# Shaping a minibinder against a C-deglycosylation enzyme

The surface this binder covers is made almost entirely of loops, where aromatic and aliphatic side chains lie among charged ones. It belongs to the beta subunit of a C-deglycosylation enzyme from Actinomycetes, possibly a single domain of it. A 74-residue minibinder meets it with two helices.

Target sequence: MLEREIIQNRGVENVVEDGEVTGFRFLVRMPNYRGAYGRLIDGIDVRVGDHHWERTIPLWTLHGAQYSLDELQASHLDVHWDLDEPAVITVPHPGGLAPGVHDFDIEIAIHAPYIPARFQPSLFHASRKVTVVA

Starting binder: GNVKYEDLTEIKREILAVIIFAERERREIGGELIEALRNGESIDSKEVQILIEQYEFLRNLYDKYAPMLKKAMQ

Co-folded model of the target and the binder:
């Protein structure tokens, strides 16, 4: 069941590729009052401790398929981020996160169709202390 | 300064559109919430909790934009 918070305290883990830790991943719920097609996602700015990844860097996994932001924004892609299924955010970070408590700070940017262009994108801020276990 | 009247009117219209959207959508979500409860859904159910969150989001959207309209009226 999804937590009320945008950043989920479960599912945080390092990513291993070919025997090497290449990054970490975590779960975020849709912050808007309804779901959005992937092409409306403008990205997610991620800060963990002293590290920062600009909005376009993190990868998005929706319905089990992983996308870069450029792939999500391709006009023919019909993937949807639903209210009841979290997105998995994968951040490239050689060596991943050390075990312990980390301060996560994010900003999700989404085009909301009901908001005039002058006020786009909609920005959703969240912060949470997250425990990484080995 | 040099802001034209029609530019100010356009901003007011945009803000009003958001306010109208927020009120209309909240009314529809409220109706869905009432219907779910009349059909015996628990307040703790996933469906009802989502409707409550949507309702609160739309109230907050209204609260964000309504003061902006008041200020834009000079």
């Amino acid at each position: 069941m999804l937590e009320r918070e945008i950043i989920q305290n479960r599912g945080v883990e390092n990513v291993v590729e070919d025997g090497e830790v290449t990054g970490f991943r975590f779960l975020v719920r849709m912050p808007n009052y309804r779901g959005a097609y992937g092409r409306l996602i403008d990205g997610i700015d991620v800060r963990v401790g002293d590290h920062h990844w600009e909005r376009t860097i993190p990868l998005w996994t929706l319905h089990g398929a992983q996308y870069s932001l450029d792939e999500l924004q391709a006009s023919h892609l019909d993937v949807h981020w639903d209210l009841d299924e979290p997105a998995v955010i994968t951040v490239p970070h050689p060596g991943g996160l050390a075990p312990g408590v980390h301060d996560f700070d994010i900003e999700i940017a989404i085009h909301a169709p009901y908001i005039p262009a002058r006020f786009q994108p909609s920005l959703f801020h969240a912060s949470r202390k997250v425990t990484v276990v080995a | 300064g040099n802001v034209k009247y029609e530019d100010l009117t356009e901003i007011k219209r945009e803000i009003l559109a958001v306010i109208i959207f927020a009120e209309r959508e909240r009314r529809e979500i409220g109706g869905e919430l009432i219907e779910a409860l009349r059909n015996g859904e628990s307040i703790d159910s996933k469906e009802v909790q989502i409707l409550i969150e949507q309702y609160e989001f739309l109230r907050n959207l209204y609260d964000k934009y309504a003061p902006m309209l008041k200020k834009a009226m000079q």

All structures and effects on binding here are computed, not measured. Each step alters the incumbent, the best design so far, and changes carry forward only when the variant replaces it. In every question, the changed residues are the binder's and their partners are the target's.

## Step 1: R24K and L58M

Q: Arg24, in the first helix, has no lasting partner, while Leu58, in the second, rests against Tyr33. What happens with lysine and methionine?

A: Predicted binding is essentially unchanged, and the incumbent stays. Lys24 is also unengaged, and Met58 still meets target Tyr33. A flexible hydrophobe of similar size apparently does leucine's job.

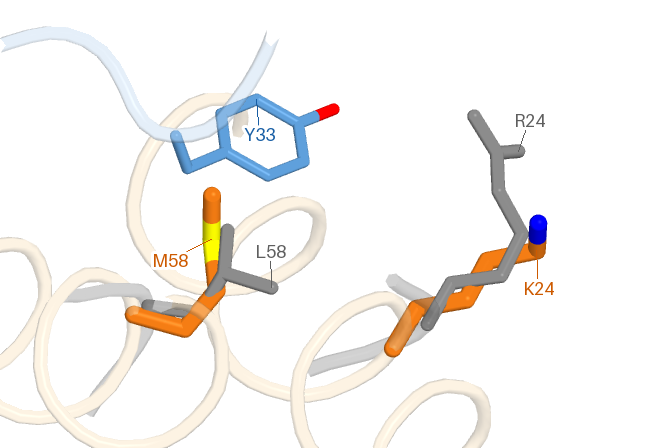
R24K and L58M with target Tyr33; close-ups show old side chains gray, new ones orange and target residues blue. The close-ups each come from a single predicted structure, whose polar contacts are dashed; the text counts only contacts that most of the models share.

## Step 2: I15R and E53I

Q: Ile15 lies against Phe119, and Glu53 forms a salt bridge with Arg29. What if the first gains a charge and the second loses one?

A: Predicted binding is sharply reduced, and the binder cannot be placed reliably. Arginine may suit the greasy contact with target Phe119 poorly, although either change could contribute.

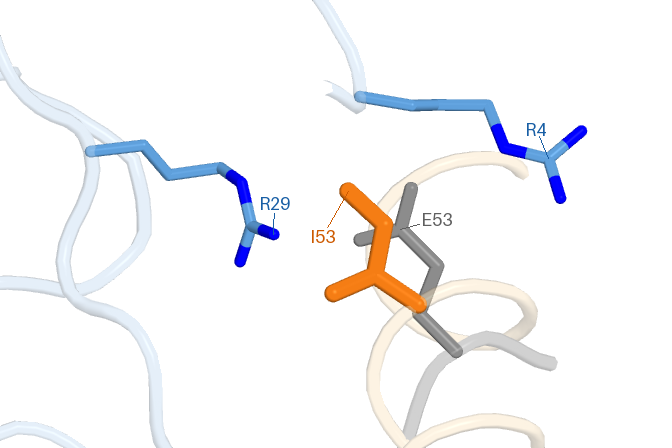
E53I with target Arg4 and Arg29.

## Step 3: E53D and F57L

Q: Glu53 pairs with Arg29, and Phe57 nestles among Asn32, Tyr33 and Phe124. Can smaller relatives stand in?

A: The pair is predicted to be very damaging, leaving the binding mode uncertain. Leucine probably fills the aromatic niche less well than a ring, and aspartate has less reach.

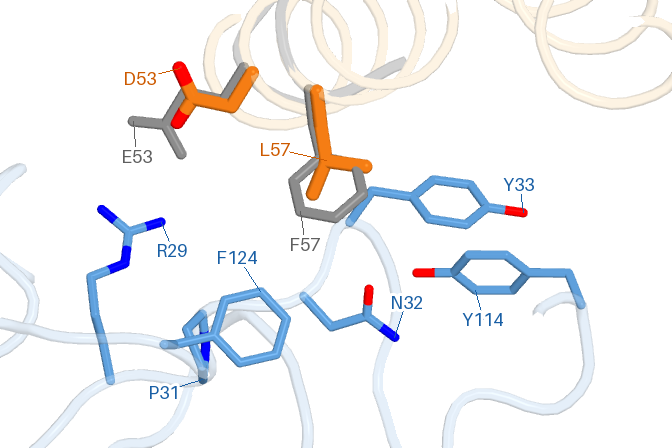
F57L and E53D, overlaid on the incumbent's pose, near target Arg29, Asn32, Tyr33 and Phe124.

## Step 4: E10D and L61D

Q: Glu10 only grazes Arg118, whereas Leu61 leans on Tyr114. How does aspartate fare at both?

A: This is expected to reduce affinity greatly, and no dependable complex emerges. The likelier culprit is Asp61, which would bring a poorly solvated charge against the target's aromatic ring.

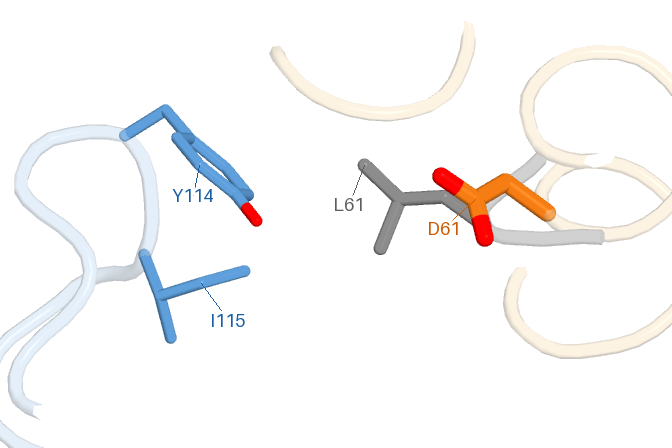
L61D, overlaid on the incumbent's pose, with target Tyr114 and Ile115.

## Step 5: E25T and L58A

Q: Glu25 hydrogen-bonds to Tyr33 and pairs with Arg34, and Leu58 also touches Tyr33. What follows from shortening both?

A: Predicted binding is much reduced, with no trustworthy placement. Both changes withdraw atoms from around target Tyr33, plausibly costing polar and nonpolar contact together.

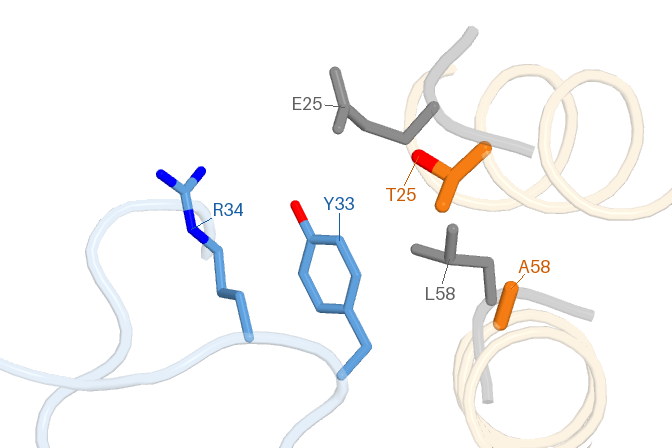
E25T and L58A with target Tyr33 and Arg34.

## Step 6: E10A and E14L

Q: Glu10 brushes Arg118, while Glu14 forms a salt bridge with it and lies against Pro116. What do nonpolar replacements do?

A: They are predicted to be highly damaging, and the docking becomes uncertain. Removing both acids presumably leaves target Arg118 without a countercharge, with binder Glu14 the greater loss.

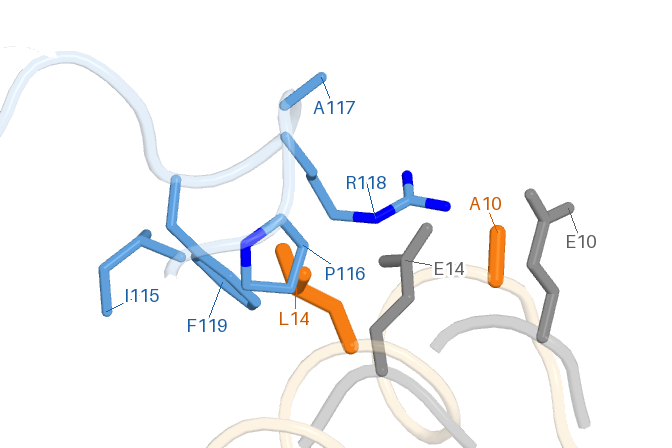
E14L and E10A, overlaid on the incumbent's pose, near target Pro116, Arg118 and Phe119.

## Step 7: E25D and F57V

Q: Glu25 reaches Tyr33 and Arg34, and Phe57 touches Asn32, Tyr33 and Phe124. Is keeping one acidic and the other hydrophobic enough?

A: Predicted binding is severely reduced, and no arrangement is convincing. Aspartate may fall short of its partners, while valine lacks the ring's breadth and is less comfortable in a helix.

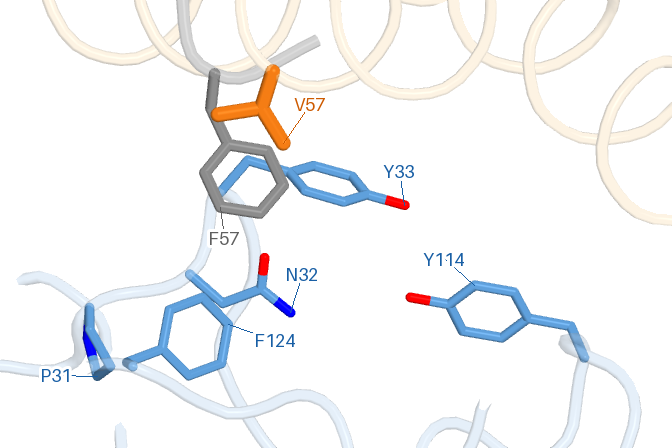
F57V with target Asn32, Tyr33, Tyr114 and Phe124.

## Step 8: E10W and E25F

Q: Glu10 sits at the fringe of Arg118, and Glu25 engages Tyr33 and Arg34. How do large aromatics compare?

A: A steep fall in affinity is expected, and the binder's position is unresolved. Rings can stack on arginine, but phenylalanine cannot supply Glu25's hydrogen bond or charge, which may explain the loss.

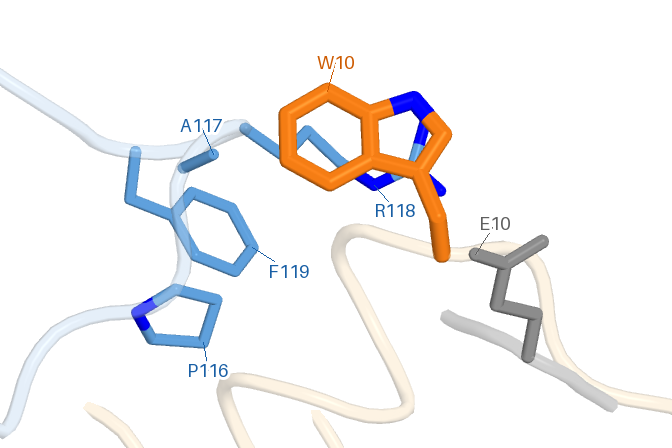
E10W, overlaid on the incumbent's pose, near target Pro116, Arg118 and Phe119.

## Step 9: E53Y, L58F, L61I and Y65F

Q: Along the second helix, Glu53 meets Arg29, Leu58 meets Tyr33, Leu61 meets Tyr114, and Tyr65 covers Ile115 and Phe119. What if all four change?

A: The set is predicted to be strongly damaging and yields no reliable complex. Added bulk at 53 and 58, or altered branching at 61, might spoil the fit; the causes cannot be separated.

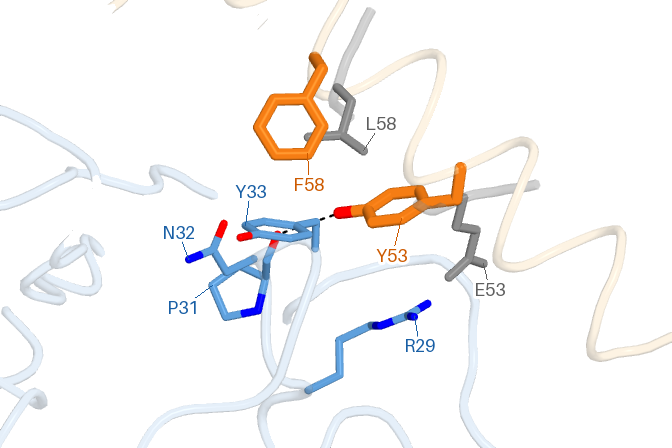
E53Y and L58F with target Arg29, Asn32 and Tyr33.

## Step 10: F57S and L58F

Q: Phe57 sits among Asn32, Tyr33 and Phe124, and Leu58 adjoins Tyr33. Can the ring move one position along?

A: Predicted binding is drastically reduced, with the placement in doubt. Neighbours in a helix point about 100 degrees apart, so Phe58 is unlikely to fill the space that Ser57 leaves.

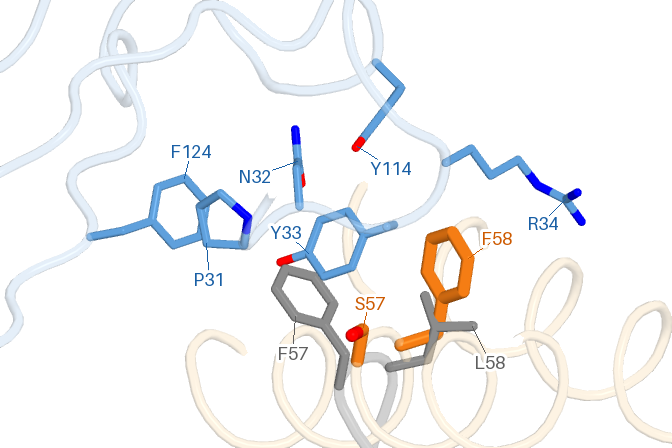
F57S and L58F with target Asn32, Tyr33, Tyr114 and Phe124.

## Step 11: E14W, I15L, F21I and E53Y

Q: Glu14 engages Pro116 and Arg118, Ile15 touches Phe119, Phe21 spans Tyr33 and Tyr114, and Glu53 pairs with Arg29. How does this reshaping fare?

A: It is expected to reduce affinity, and the binder shifts. Trp14 finds target Phe119, Leu15 disengages, and Ile21 keeps only target Tyr114. Tyr53 hydrogen-bonds to the target's Arg29 and Asn32 backbone. Binder Glu10 now meets Arg118, but binder Ile11 and Val18 lose their partners. The new contacts apparently cannot repay the first helix's losses.

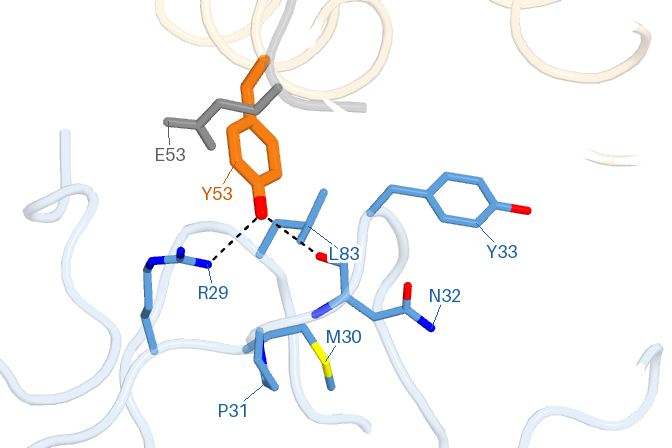
E53Y with target Arg29, Asn32 and Tyr33.

## Step 12: F21Y and Y65F

Q: Phe21 lies against Tyr33 and Tyr114, and Tyr65 against Ile115 and Phe119. What if one ring gains a hydroxyl and the other loses one?

A: Predicted binding is improved, and this becomes the incumbent. Tyr21 keeps its ring contacts and adds hydrogen bonds to target Tyr33 and Arg34. Phe65 retains its nonpolar partners, while binder Lys46 fits less closely against target Asp84. Each ring seems matched to its surroundings, though neither change is tested alone.

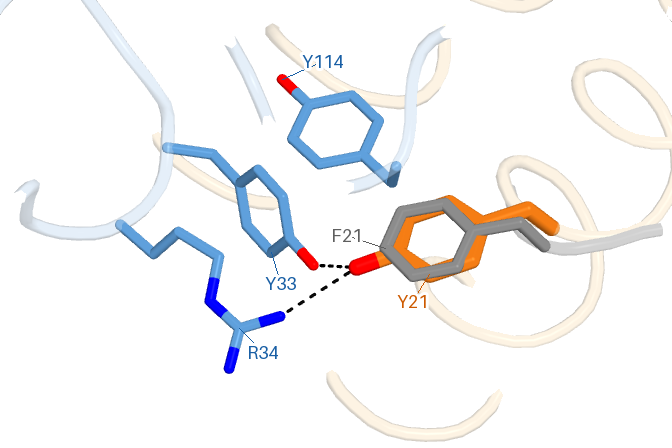
F21Y with target Tyr33, Arg34 and Tyr114.

## Step 13: I11W, K46H, E53Q and L61V

Q: Ile11 touches Arg118, Lys46 and Glu53 form salt bridges with Asp84 and Arg29, and Leu61 meets Tyr114. What do these four replacements bring?

A: They are predicted to be very damaging. Trp11 stays on target Arg118, His46 moves to target Met1, and Gln53 to target Arg4. Val61 loses contact, as do binder Ile15 with target Phe119 and binder Val18 with target Ile115. Thinner hydrophobic coverage is a plausible cause.

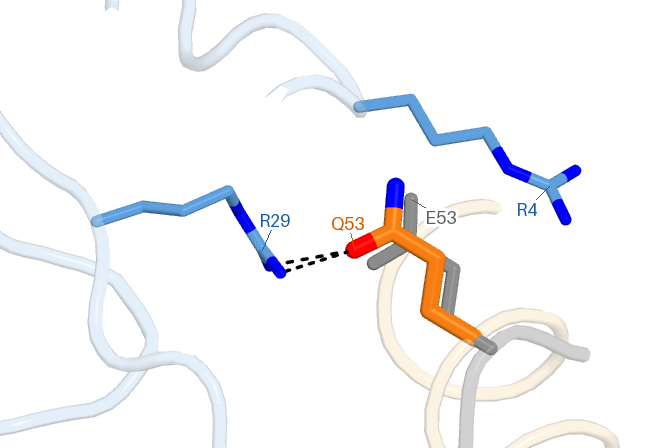
E53Q with target Arg4 and Arg29.

## Step 14: Y21I and E25N

Q: Tyr21 hydrogen-bonds to Tyr33 and Arg34 and rests on Tyr33 and Tyr114; Glu25 also bonds to Tyr33. Will isoleucine and asparagine serve?

A: Predicted binding is greatly reduced, and no credible complex forms. Losing the ring, its hydroxyl and glutamate's reach probably weakens the hold on target Tyr33.

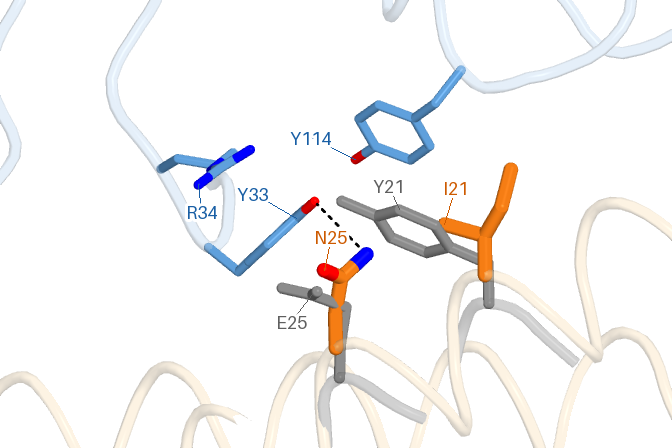
Y21I and E25N with target Tyr33, Arg34 and Tyr114.

## Step 15: E53L and P67E

Q: Glu53 pairs with Arg29, and Pro67, in the second helix, has no lasting partner. What do leucine and glutamate do?

A: They are expected to enhance affinity, giving a new incumbent. Leu53 lies against target Arg4, and Glu67 stays unengaged. Binder Ile50 gains target Leu83 and Asp84, while binder Lys46 loses its salt bridge. The bridge to target Arg29 thus appears dispensable. Leucine may suit arginine's aliphatic stem, and removing proline may steady the helix.

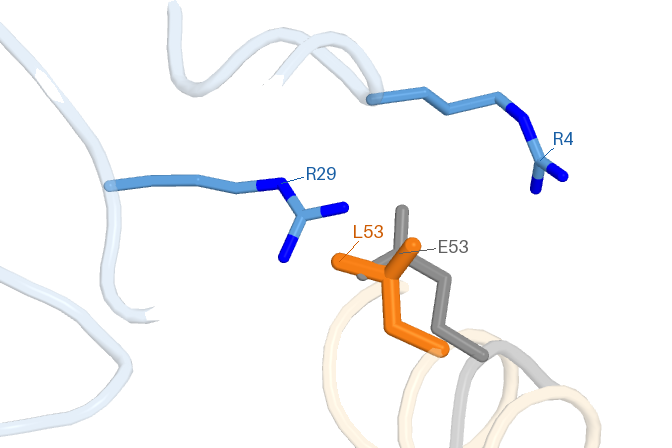
E53L with target Arg4 and Arg29.

## Step 16: K12Q, E47K, F57Y and D63N

Q: Lys12, Glu47 and Asp63 make no persistent contact, while Phe57 sits among Asn32, Tyr33 and Phe124. What comes of three polar swaps and an added hydroxyl?

A: The combination is predicted to be advantageous and becomes the incumbent. Tyr57 keeps those partners and also touches and hydrogen-bonds to target Tyr114, while binder Leu61 gains target Ile115. The other three remain unengaged, so F57Y is the likeliest contributor, though it is not isolated.

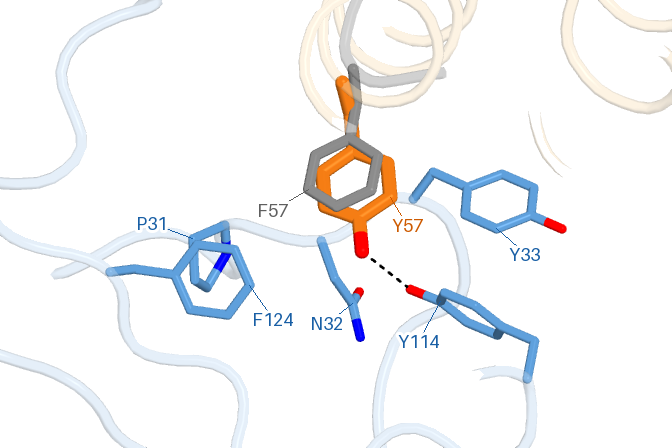
F57Y with target Asn32, Tyr33, Tyr114 and Phe124.

## Step 17: Q54W and F65L

Q: Gln54 hydrogen-bonds to the Tyr33 backbone and touches that residue and Leu83; Phe65 covers Ile115 and Phe119. What if one grows and the other shrinks?

A: A large reduction in affinity is expected, with no dependable placement. Tryptophan may crowd the site and forfeit the backbone bond, while leucine offers less surface than phenylalanine.

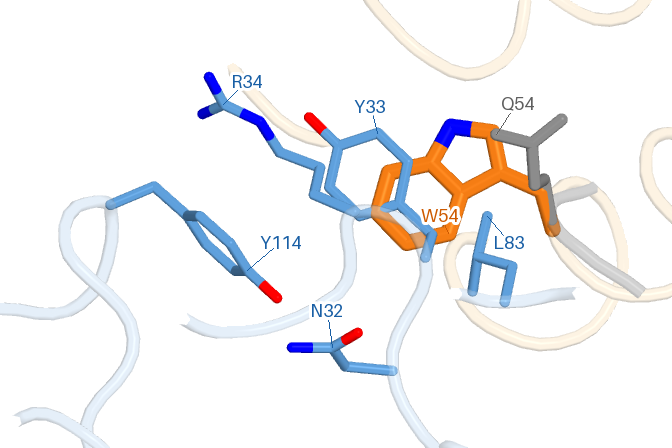
Q54W, overlaid on the incumbent's pose, near target Tyr33, Arg34 and Leu83.

## Step 18: Y21W, Q54E, Y57A and M68E

Q: Tyr21, Gln54 and Tyr57 surround Tyr33, each making a hydrogen bond to the target, and Met68 touches Phe119. How do these substitutions fare?

A: Predicted binding is heavily reduced, and the incumbent stands. Trp21 and Glu54 still touch target Tyr33 but lose their hydrogen bonds, Ala57 keeps only Tyr33, and Glu68 scarcely reaches target Phe119. New contacts from binder Ile29 and Lys46 apparently cannot compensate.

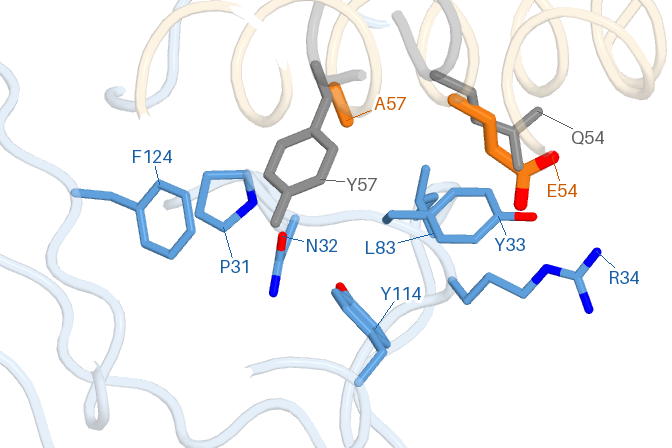
Y57A and Q54E with target Asn32, Tyr33, Leu83, Tyr114 and Phe124.

## What this target wants

The best design is that of step 16, carrying K12Q, F21Y, E47K, E53L, F57Y, D63N, Y65F and P67E. Its predicted binding is much improved over the start, and its interface is modelled with confidence.

Final binder: GNVKYEDLTEIQREILAVIIYAERERREIGGELIEALRNGESIDSKKVQILILQYEYLRNLYNKFAEMLKKAMQ

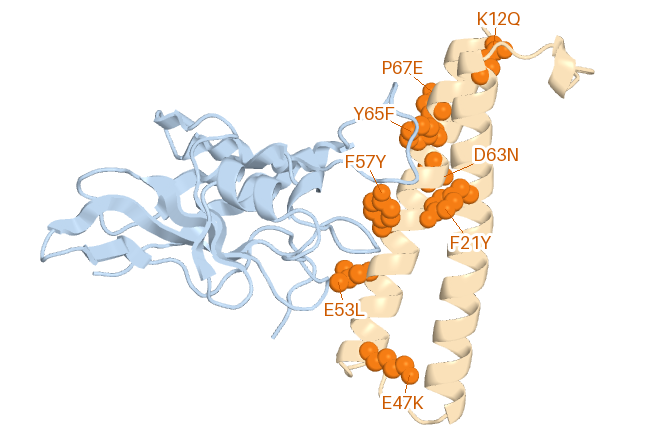
The final complex, with the target pale blue, the binder pale orange and side chains that differ from the start as orange spheres.

The predictions favor enclosing the target's Tyr33 and Tyr114 with rings and well-placed hydrogen bonds. On the binder, that means tyrosine at 21 and 57, glutamate at 25, glutamine at 54, leucine or methionine at 58, and leucine at 61.

Around the target's Ile115, Pro116 and Phe119, they favor hydrophobes: binder Ile15, Val18, Phe65 and Met68. The target's arginines take mixed partners. Binder Ile11 and Glu14 attend Arg118, binder Leu53 lies on Arg4 and Arg29, and binder Glu56 forms a salt bridge with Arg4.

Because changes always come in groups, the warnings are inferences. The predictions disfavor losing the rings at binder positions 21 and 57, replacing the glutamates at 14 and 25, adding bulk at 54 or 58, and putting charge at 15, 61 or 68.